Reading the interface between a nanobody and an aminoglycoside adenylyltransferase

A glutamate juts from a helix near the end of the target chain, with a lysine about one turn further along. This pair lies within the chosen site on the aminoglycoside 6-adenylyltransferase of Ktedonobacter sp. SOSP1-52, and the binder was a nanobody of 113 residues. However plausible they look, all the structures and binding effects here were computed, and none was measured.

Target sequence, possibly one domain of the protein: MSRQAQSFWYYLLDSVCKLRRGDQWGTRQLFHVTVVPPLIRLLRLEAGATSHWHGYPAPQGIERALSPKRLSQLNACLPASASLNGMADALKNAANLAYEVCSNLATQHSYAWPQELAERVKLTLAR

Starting nanobody: DVQLVESGGGLVQPGGSLRLSCAASESILGYYSSAWYRQGPGEQRELVAVIFSSGRTEYADSVKGRFTISRDNAKNMVYLLMSNLRPEDTAVYYCNRDGSDPWGQGTQVTVSS

The two are predicted to dock like this:
Amino acid sequence: MSRQAQSFWYYLLDSVCKLRRGDQWGTRQLFHVTVVPPLIRLLRLEAGATSHWHGYPAPQGIERALSPKRLSQLNACLPASASLNGMADALKNAANLAYEVCSNLATQHSYAWPQELAERVKLTLAR
Amino acid sequence: DVQLVESGGGLVQPGGSLRLSCAASESILGYYSSAWYRQGPGEQRELVAVIFSSGRTEYADSVKGRFTISRDNAKNMVYLLMSNLRPEDTAVYYCNRDGSDPWGQGTQVTVSS
């Protein structure tokens, strides 16, 4: 959990910085390549669907591995549009989802995670 | 959902002090960060001060040494003590938990001679 959480929050922060510079396509690429894979691994860990997850994190079967609520939240991390606002909403939704998942994992399994970094990223995304 | 209500704003002369208060409807302040933001006329909302779930605090460079954020978890209150106020501190101040919706209406602080 700790490595996936550190990667998620670190790269999400980097994505926020790119977004604020108006780098629309750079943000989309960074988010998809670096932020989404650890998010999927965190979701699988929470759901108990972690067998053989050490390789490249394929989303195969994710629709069956997640609760309807978690699947809906993951789908909200897809940008609704190419615009800066669409990317901002996707980043915010990803941050909110991951914070809940990391908090649950920490409570259930006493896993450490970079909670202060996560709090900082969420506050930076807030208007 | 948790509701946040800001209060304590007003008109003050430069160099003056104000204490802003933020009341939360539920006992959750120790689990999440709390922060004060401000928005001046025609400006973007900016983060002014944060108190993390750990209790550690951070401030925007423009207010360091003049503002102090604190919380009282037993009373579900977050405070912003503002000292040595300047005209550029004029804004609507918002408290927020965890950067999440919804936002309150804010409290107006006006610093003018």

Numbering runs sequentially along each chain, without an antibody scheme. In the starting model, the nanobody's first binding loop, CDR1, rested Tyr32 on target Tyr99 and Ser33 on target Glu119. From CDR2, Phe52 lay across target Glu116, Glu119 and Arg120, Ser53 hydrogen-bonded to target Gln115 and Glu119, and Arg56 and Glu58 formed salt bridges with target Glu116 and Arg120, respectively. From CDR3, Asp98 paired with target Lys122 and Asp101 with target Lys92. Every change below was made in the nanobody, on the running best, which at first was this design.

In round 1, predicted affinity following Tyr32→Gly, Phe52→Ile and Asp98→Asn fell far below that of the running best. The variant could not be placed reliably, so its contacts were unknown. It had given up the rings that lay on target Tyr99 and around Glu119, as well as the charge that paired with Lys122, and any of these losses could have mattered.

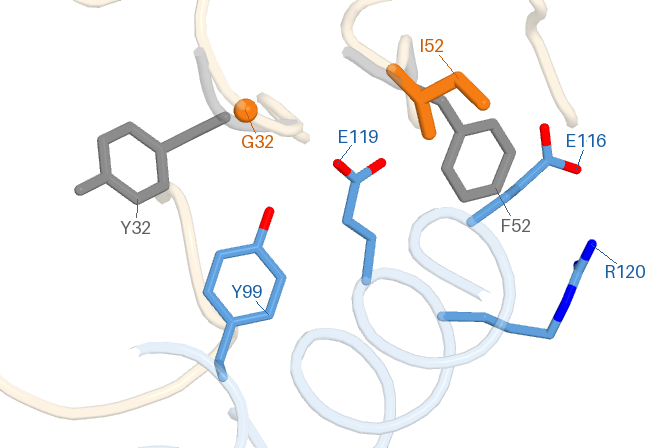
Phe52→Ile and Tyr32→Gly laid onto the earlier pose near target Tyr99, Glu116, Glu119 and Arg120, with old side chains gray, new ones orange and target residues blue. The close-ups each come from a single predicted structure, whose polar contacts are dashed; only those that persist from model to model count as bonds in the text.

Round 2 changed CDR2 by Phe52→Arg, Ser53→Lys and Ser54→Arg. What followed for predicted binding was severe impairment, with no trustworthy pose. Positive charges might seem suited to target Glu116 and Glu119, but Arg120 lay there too. Long, flexible side chains were perhaps poor substitutes for a flat ring and a compact hydroxyl. Ser54 had only grazed Glu116.

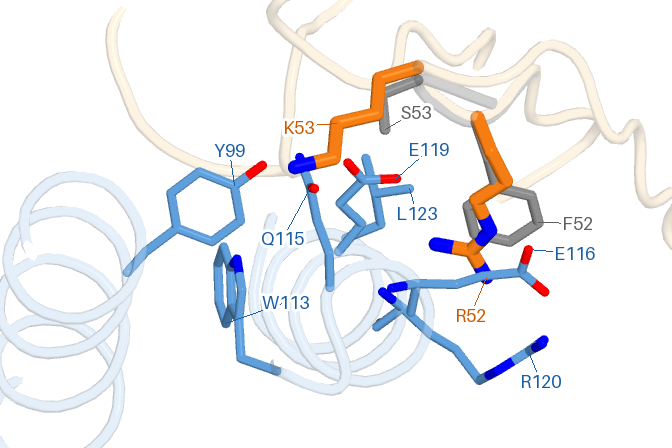
Ser53→Lys and Phe52→Arg laid onto the earlier pose, with target Gln115, Glu116, Glu119 and Arg120.

As far as predicted binding went, round 3's Tyr32→Asp, Ser33→Arg and Ser54→Asn were highly detrimental. No dependable complex emerged. Aspartate offered little surface to replace the ring on target Tyr99, and arginine may have been too large for the place where serine had touched Glu119.

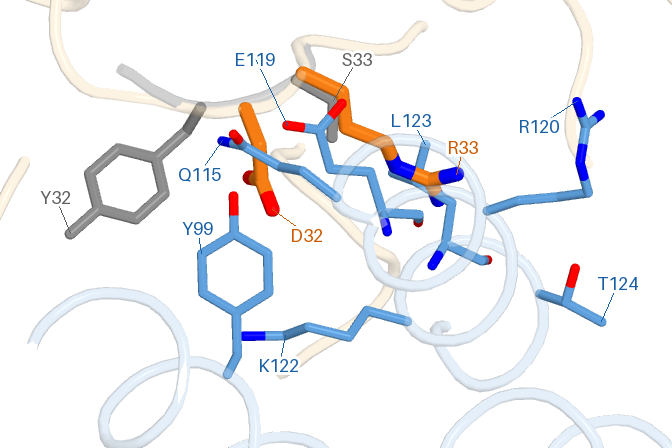
Ser33→Arg and Tyr32→Asp laid onto the earlier pose, with target Tyr99, Glu119 and Lys122.

In round 4, Tyr31→Ile, Phe52→Leu and Ser53→Phe made the nanobody bind much worse in the prediction, and its position was uncertain. Tyr31 of CDR1 had only brushed the target, so suspicion fell more on CDR2. Phenylalanine could not reproduce Ser53's side-chain hydrogen bonds to target Gln115 and Glu119, and leucine lacked Phe52's broad face.

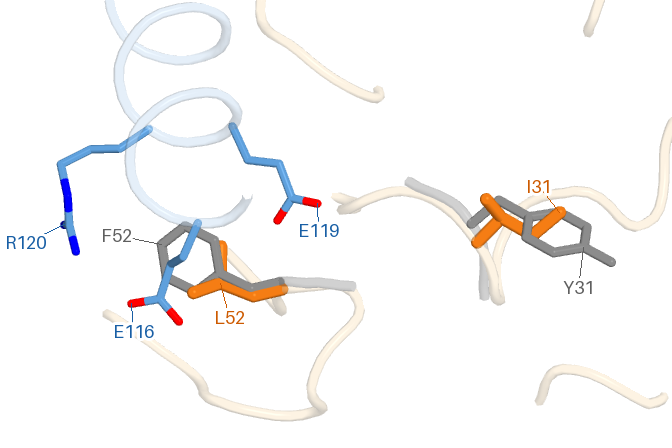
Tyr31→Ile and Phe52→Leu laid onto the earlier pose, with target Glu116, Glu119 and Arg120.

In round 5, predicted affinity following Ser53→Thr stayed about level with the running best. Threonine kept the hydroxyl, the hydrogen bonds to target Gln115 and Glu119, and the backbone bond to Glu119. There was apparently room for its extra methyl group, but added packing against Glu119 brought no clear gain, and serine was retained.

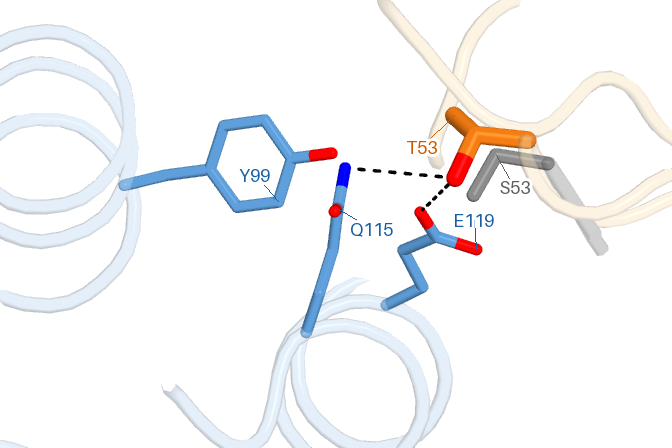
Ser53→Thr beside target Tyr99, Gln115 and Glu119.

Round 6 changed CDR2 by Phe52→Arg, Ser53→Ala and Glu58→Tyr. The predicted result was a large impairment, without a credible pose. Alanine is small, so crowding at position 53 was an unlikely cause, but it lacks the hydroxyl. The Phe52 ring and the salt bridge from Glu58 to target Arg120 were removed with it, leaving the blame unresolved.

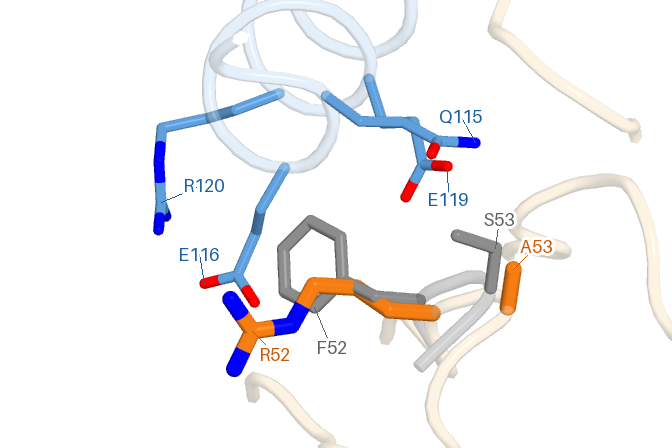
Phe52→Arg and Ser53→Ala laid onto the earlier pose, with target Gln115, Glu116, Glu119 and Arg120.

For predicted binding, round 7's Gly30→Ser, Ser33→Ala and Asp98→Leu were beneficial, and all were carried forward. Leu98 traded the salt bridge with target Lys122 for packing against both Lys122 and Glu119, plus a backbone hydrogen bond to Lys122. Charged side chains have hydrocarbon stems, which a leucine can cover. Ala33 stayed against Glu119 and gained a backbone bond to target Tyr99, while Ser30 made no lasting contact. Elsewhere, nanobody Ser100 picked up a hydrogen bond to Lys122, and framework Tyr37 lost its bond to the backbone of target Leu123. The credit belonged to the changes as a group.

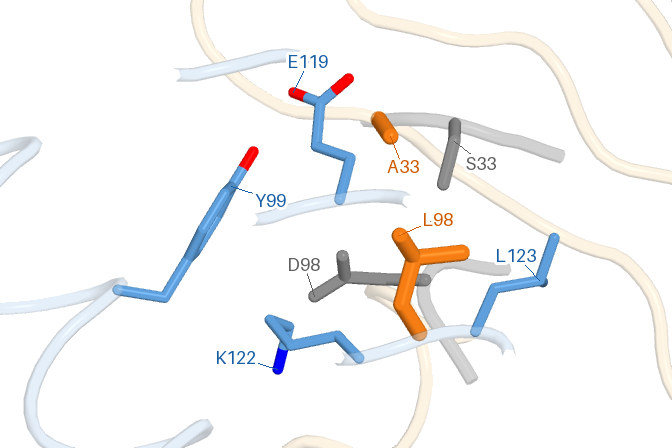
Asp98→Leu and Ser33→Ala, with target Tyr99, Glu119, Lys122 and Leu123.

In round 8, Tyr31→Phe and Ser100→Gly made the nanobody a worse predicted binder. Each removed a hydroxyl, and neither new residue kept a steady hold on the target. Position 31 lost its backbone hydrogen bond to target Gln115, and position 100, in CDR3, lost its bond to Lys122. Framework contacts gained at target Leu123 and Arg127 apparently did not compensate.

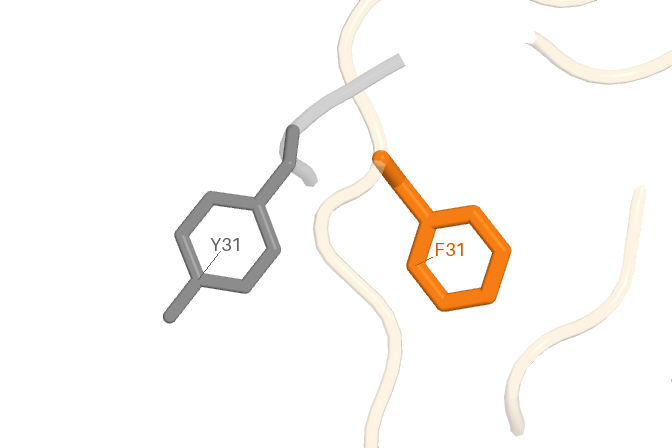
Tyr31→Phe, with the old binder laid onto the new pose and no target residue near enough to draw.

In round 9, predicted affinity following Tyr31→Arg and Ser100→Glu rose above that of the running best, and both changes were kept. Arg31 preserved the backbone bond to target Gln115 and also hydrogen-bonded to Thr107. The nanobody's new Glu100 lay against target Asn96 and turned the hydrogen bond with Lys122 into a salt bridge. The lysine now had leucine packed against it and a carboxylate for its charge, an arrangement that may have contributed, although neither change was tested alone.

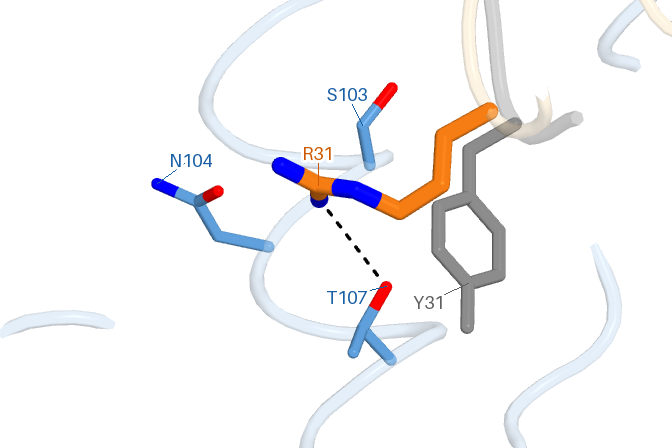
Tyr31→Arg near target Ser103, Asn104 and Thr107.

Round 10 changed the nanobody by Ser53→Tyr, Glu58→Val and Leu98→Thr. Predicted binding was badly impaired, and no pose could be trusted. Tyrosine carries a hydroxyl, but probably too far from the backbone to stand in for serine. Valine could not pair with target Arg120, and threonine offered less nonpolar surface where leucine had covered target Glu119, Lys122 and Leu123.

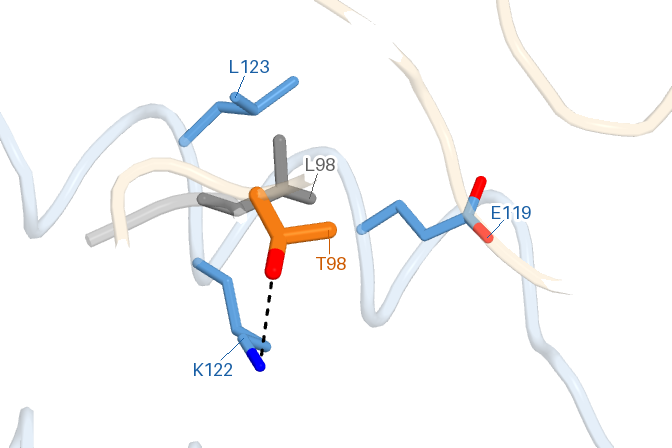
Leu98→Thr, with target Glu119, Lys122 and Leu123.

Round 11's Arg31→Lys, Leu98→Phe and Glu100→Asn were detrimental to predicted binding. Lys31 touched target Thr107 without hydrogen-bonding to it, and Phe98 stayed on Lys122 and Leu123 but left Glu119. Asn100 bonded to the backbone of target Asn96 and to the target's own Glu100, but had no salt bridge to Lys122. The whole nanobody also shifted, taking Tyr32 off target Tyr99. Even chemically similar replacements can, together, reseat a binder.

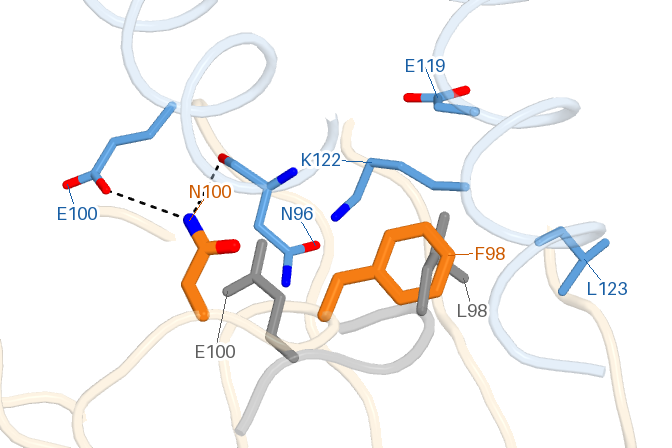
Leu98→Phe and Glu100→Asn, with target Asn96, Glu100, Glu119, Lys122 and Leu123.

In round 12, Ser54→Gly and Leu98→Asp made the nanobody bind far worse in the model. Aspartate regained its salt bridge with target Lys122, but brought negative charge close to Glu119 and gave up the packing on Leu123. Position 54 had hardly been in contact, which pointed to position 98, though glycine might also have loosened CDR2. The lesson is to check a salt bridge's neighbours before assuming it helps.

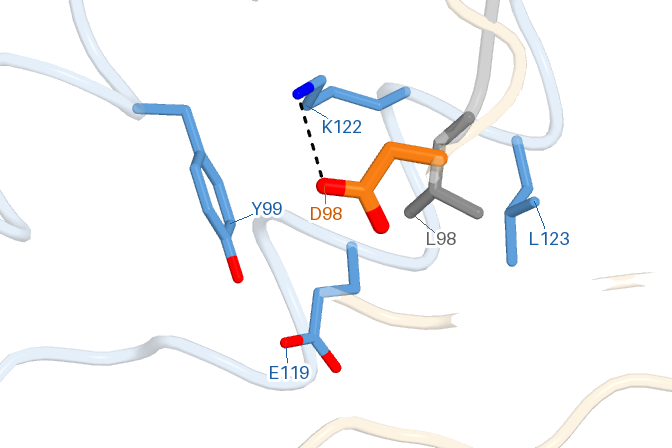
Leu98→Asp among target Tyr99, Glu119, Lys122 and Leu123.

In round 13, predicted affinity following Leu98→His, Gly99→Asp and Glu100→Gln dropped steeply relative to the running best. The model settled on no convincing arrangement. This rewrite of CDR3 replaced the nonpolar leucine, neutralized the partner of target Lys122, and put a charge on a position whose backbone had bonded to target Lys92. Those effects could not be separated.

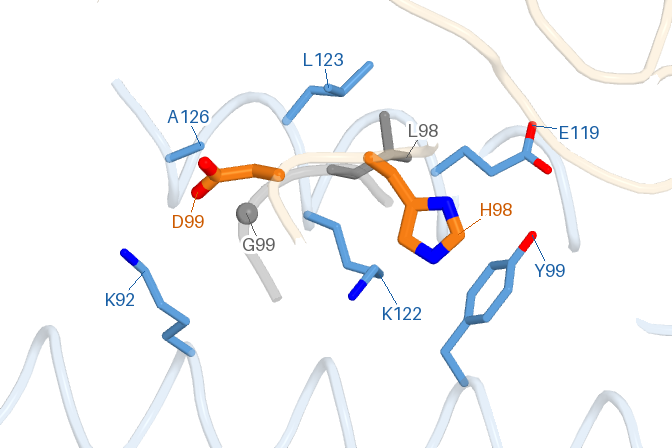
Leu98→His and Gly99→Asp, with target Lys92, Glu119, Lys122 and Leu123.

Round 14 changed the nanobody by Gly99→Asn alone. What followed was enhanced predicted binding, and the variant became the running best. Glycine had offered only its backbone bond to target Lys92. Asparagine instead packed against Lys92 and Lys122 and hydrogen-bonded to target Asn96 through both side chain and backbone. A small neutral amide, able to donate and accept hydrogen bonds, seemed well suited to this polar gap. Leu98 also regained a backbone bond to Lys122, while Phe52 came away from target Arg120.

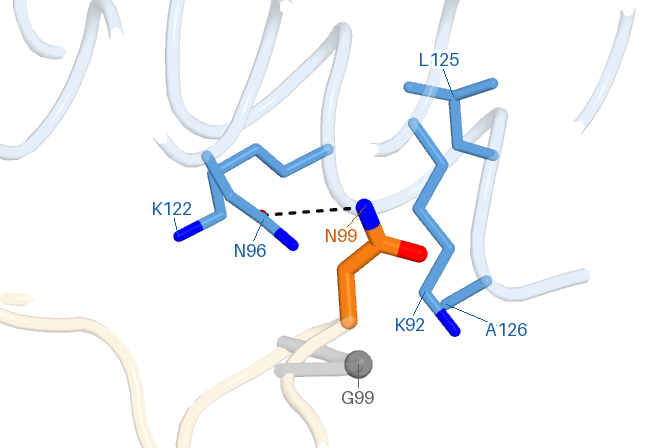
Gly99→Asn among target Lys92, Asn96 and Lys122.

As for predicted binding, round 15's Arg31→Tyr, Tyr32→Arg and Leu98→His were strongly detrimental. In the running best, Arg31 now hydrogen-bonded to target Ser103, and through its backbone to Tyr99 and Gln115. Tyrosine kept only the Gln115 link. Arg32 still lay on Tyr99, but His98 lost target Leu123 and the backbone bond to Lys122. Neighbouring Asn99 lost contacts as well, suggesting that the disturbance spread along CDR3.

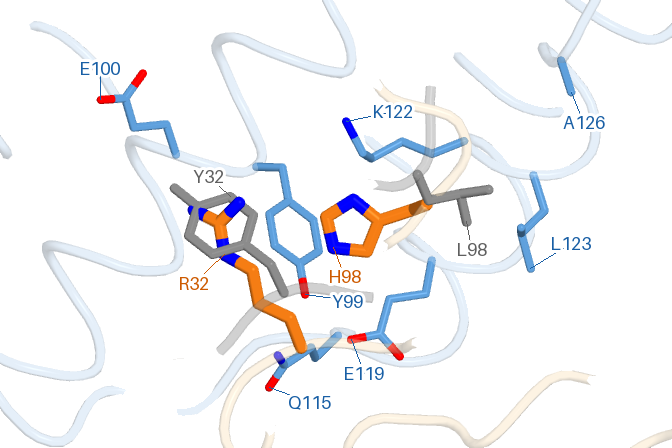
Leu98→His and Tyr32→Arg, with target Tyr99, Glu119, Lys122 and Leu123.

In round 16, Tyr32→Phe, Ser53→Arg and Arg56→Gly made the nanobody a much poorer predicted binder. Phe32 failed to stay on target Tyr99, and Gly56 gave up the salt bridge to Glu116. Arg53 merely skimmed Gln115 and Glu119, where serine had been hydrogen-bonded. Opposite charge alone evidently did not secure a contact with Glu119, perhaps because arginine was too long for the spot.

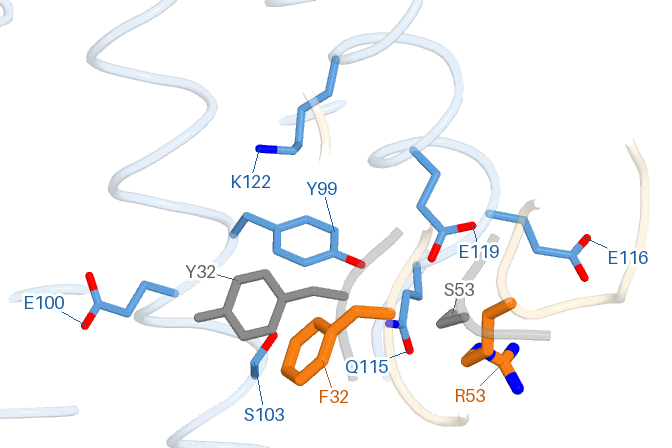
Ser53→Arg and Tyr32→Phe, with target Tyr99, Gln115, Glu116 and Glu119.

In round 17, predicted affinity following Glu58→Tyr decreased against the running best. By this stage Glu58 paired with target Arg127 in place of Arg120. Tyrosine packed against Arg127 and Leu123 but could not form the salt bridge, and Asn99, over in CDR3, lost its packing on both target lysines and its side-chain bond to Asn96. Since this was a lone change, it suggested that a carboxylate served better here than a ring.

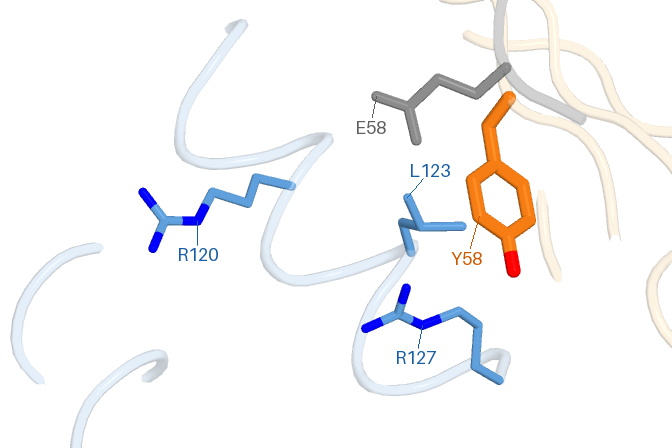
Glu58→Tyr near target Arg120, Leu123 and Arg127.

Round 18 changed the nanobody by Arg31→Tyr, Ser53→Thr and Asn99→Gly. The predicted consequence was a heavy impairment. Thr53 preserved serine's hydrogen bonds, as it had when tolerated alone, so the other changes were the likelier causes. Tyr31 lacked the bonds to target Ser103 and Tyr99, and Gly99 fell back to a backbone bond with Lys92. Nanobody Asp101 also lost its salt bridge to that lysine.

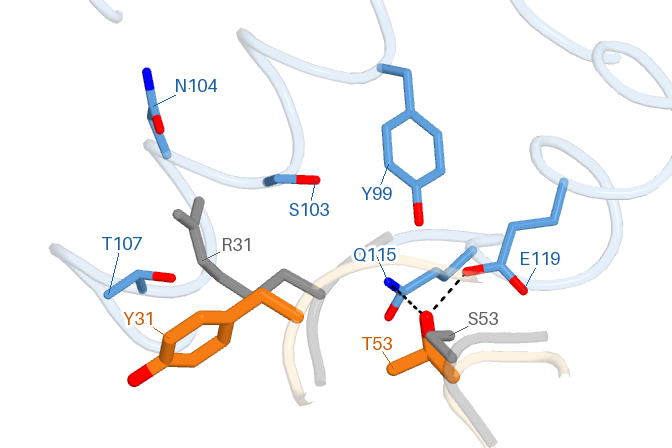
Arg31→Tyr and Ser53→Thr, with target Tyr99, Ser103, Gln115 and Glu119.

For predicted binding, round 19's Ser53→Asn and Leu98→Val were very detrimental. Asn53 kept the backbone bond to target Glu119 but lost the side-chain bonds to Glu119 and Gln115. The shorter Val98 still touched target Lys122 and Leu123, though without the backbone bond to Lys122, and Asn99 lost its side-chain bond to target Asn96. Both positions kept their general character, so exact reach and shape probably mattered.

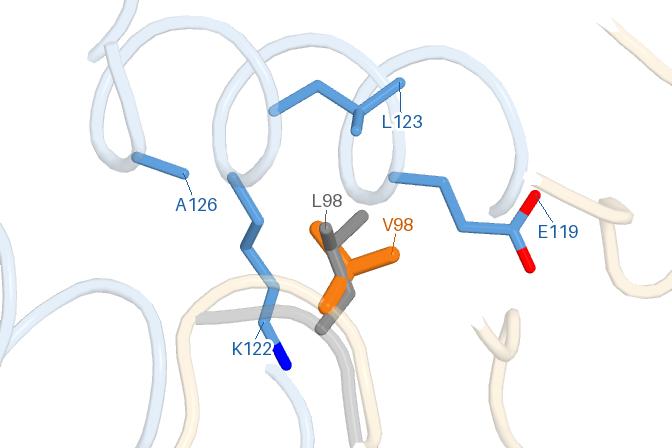
Leu98→Val, with target Glu119, Lys122, Leu123 and Ala126.

The best design overall came from round 14 and carried Gly30→Ser, Tyr31→Arg, Ser33→Ala, Asp98→Leu, Gly99→Asn and Ser100→Glu. It was predicted to bind far better than the starting nanobody, with a confidently modelled interface.

Final nanobody: DVQLVESGGGLVQPGGSLRLSCAASESILSRYASAWYRQGPGEQRELVAVIFSSGRTEYADSVKGRFTISRDNAKNMVYLLMSNLRPEDTAVYYCNRLNEDPWGQGTQVTVSS

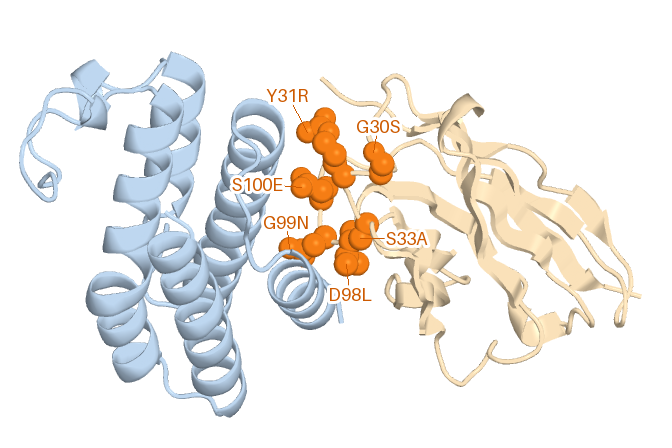
The whole final complex, with the target pale blue, the nanobody pale orange and the side chains that differ from the start as orange spheres.

The predictions favored a binder that surrounded target Lys122 with complementary chemistry from CDR3. Leucine at 98 covered the lysine and the adjacent Leu123, asparagine at 99 reached between the lysines to target Asn96, and glutamate at 100 paired with the charge of Lys122, while Asp101 paired with target Lys92. Around target Glu119, they favored a close fit: alanine at 33, phenylalanine at 52, and a short hydroxyl side chain, serine or threonine, at 53. The rim was held by Arg31 bonding to target Ser103, Tyr32 lying on target Tyr99, Arg56 pairing with target Glu116 and Glu58 pairing with target Arg127.

The predictions argued against bulky or hydroxyl-free residues at 53, against losing the rings at 32 and 52, and against trading Glu58 for tyrosine. They also disfavored every replacement tried for Leu98, whether an acid beside target Glu119, a polar residue or a differently shaped nonpolar one. Most of these preferences were inferred from grouped changes. The most direct computed evidence was for asparagine over glycine at 99, glutamate over tyrosine at 58, and tolerance of threonine at 53.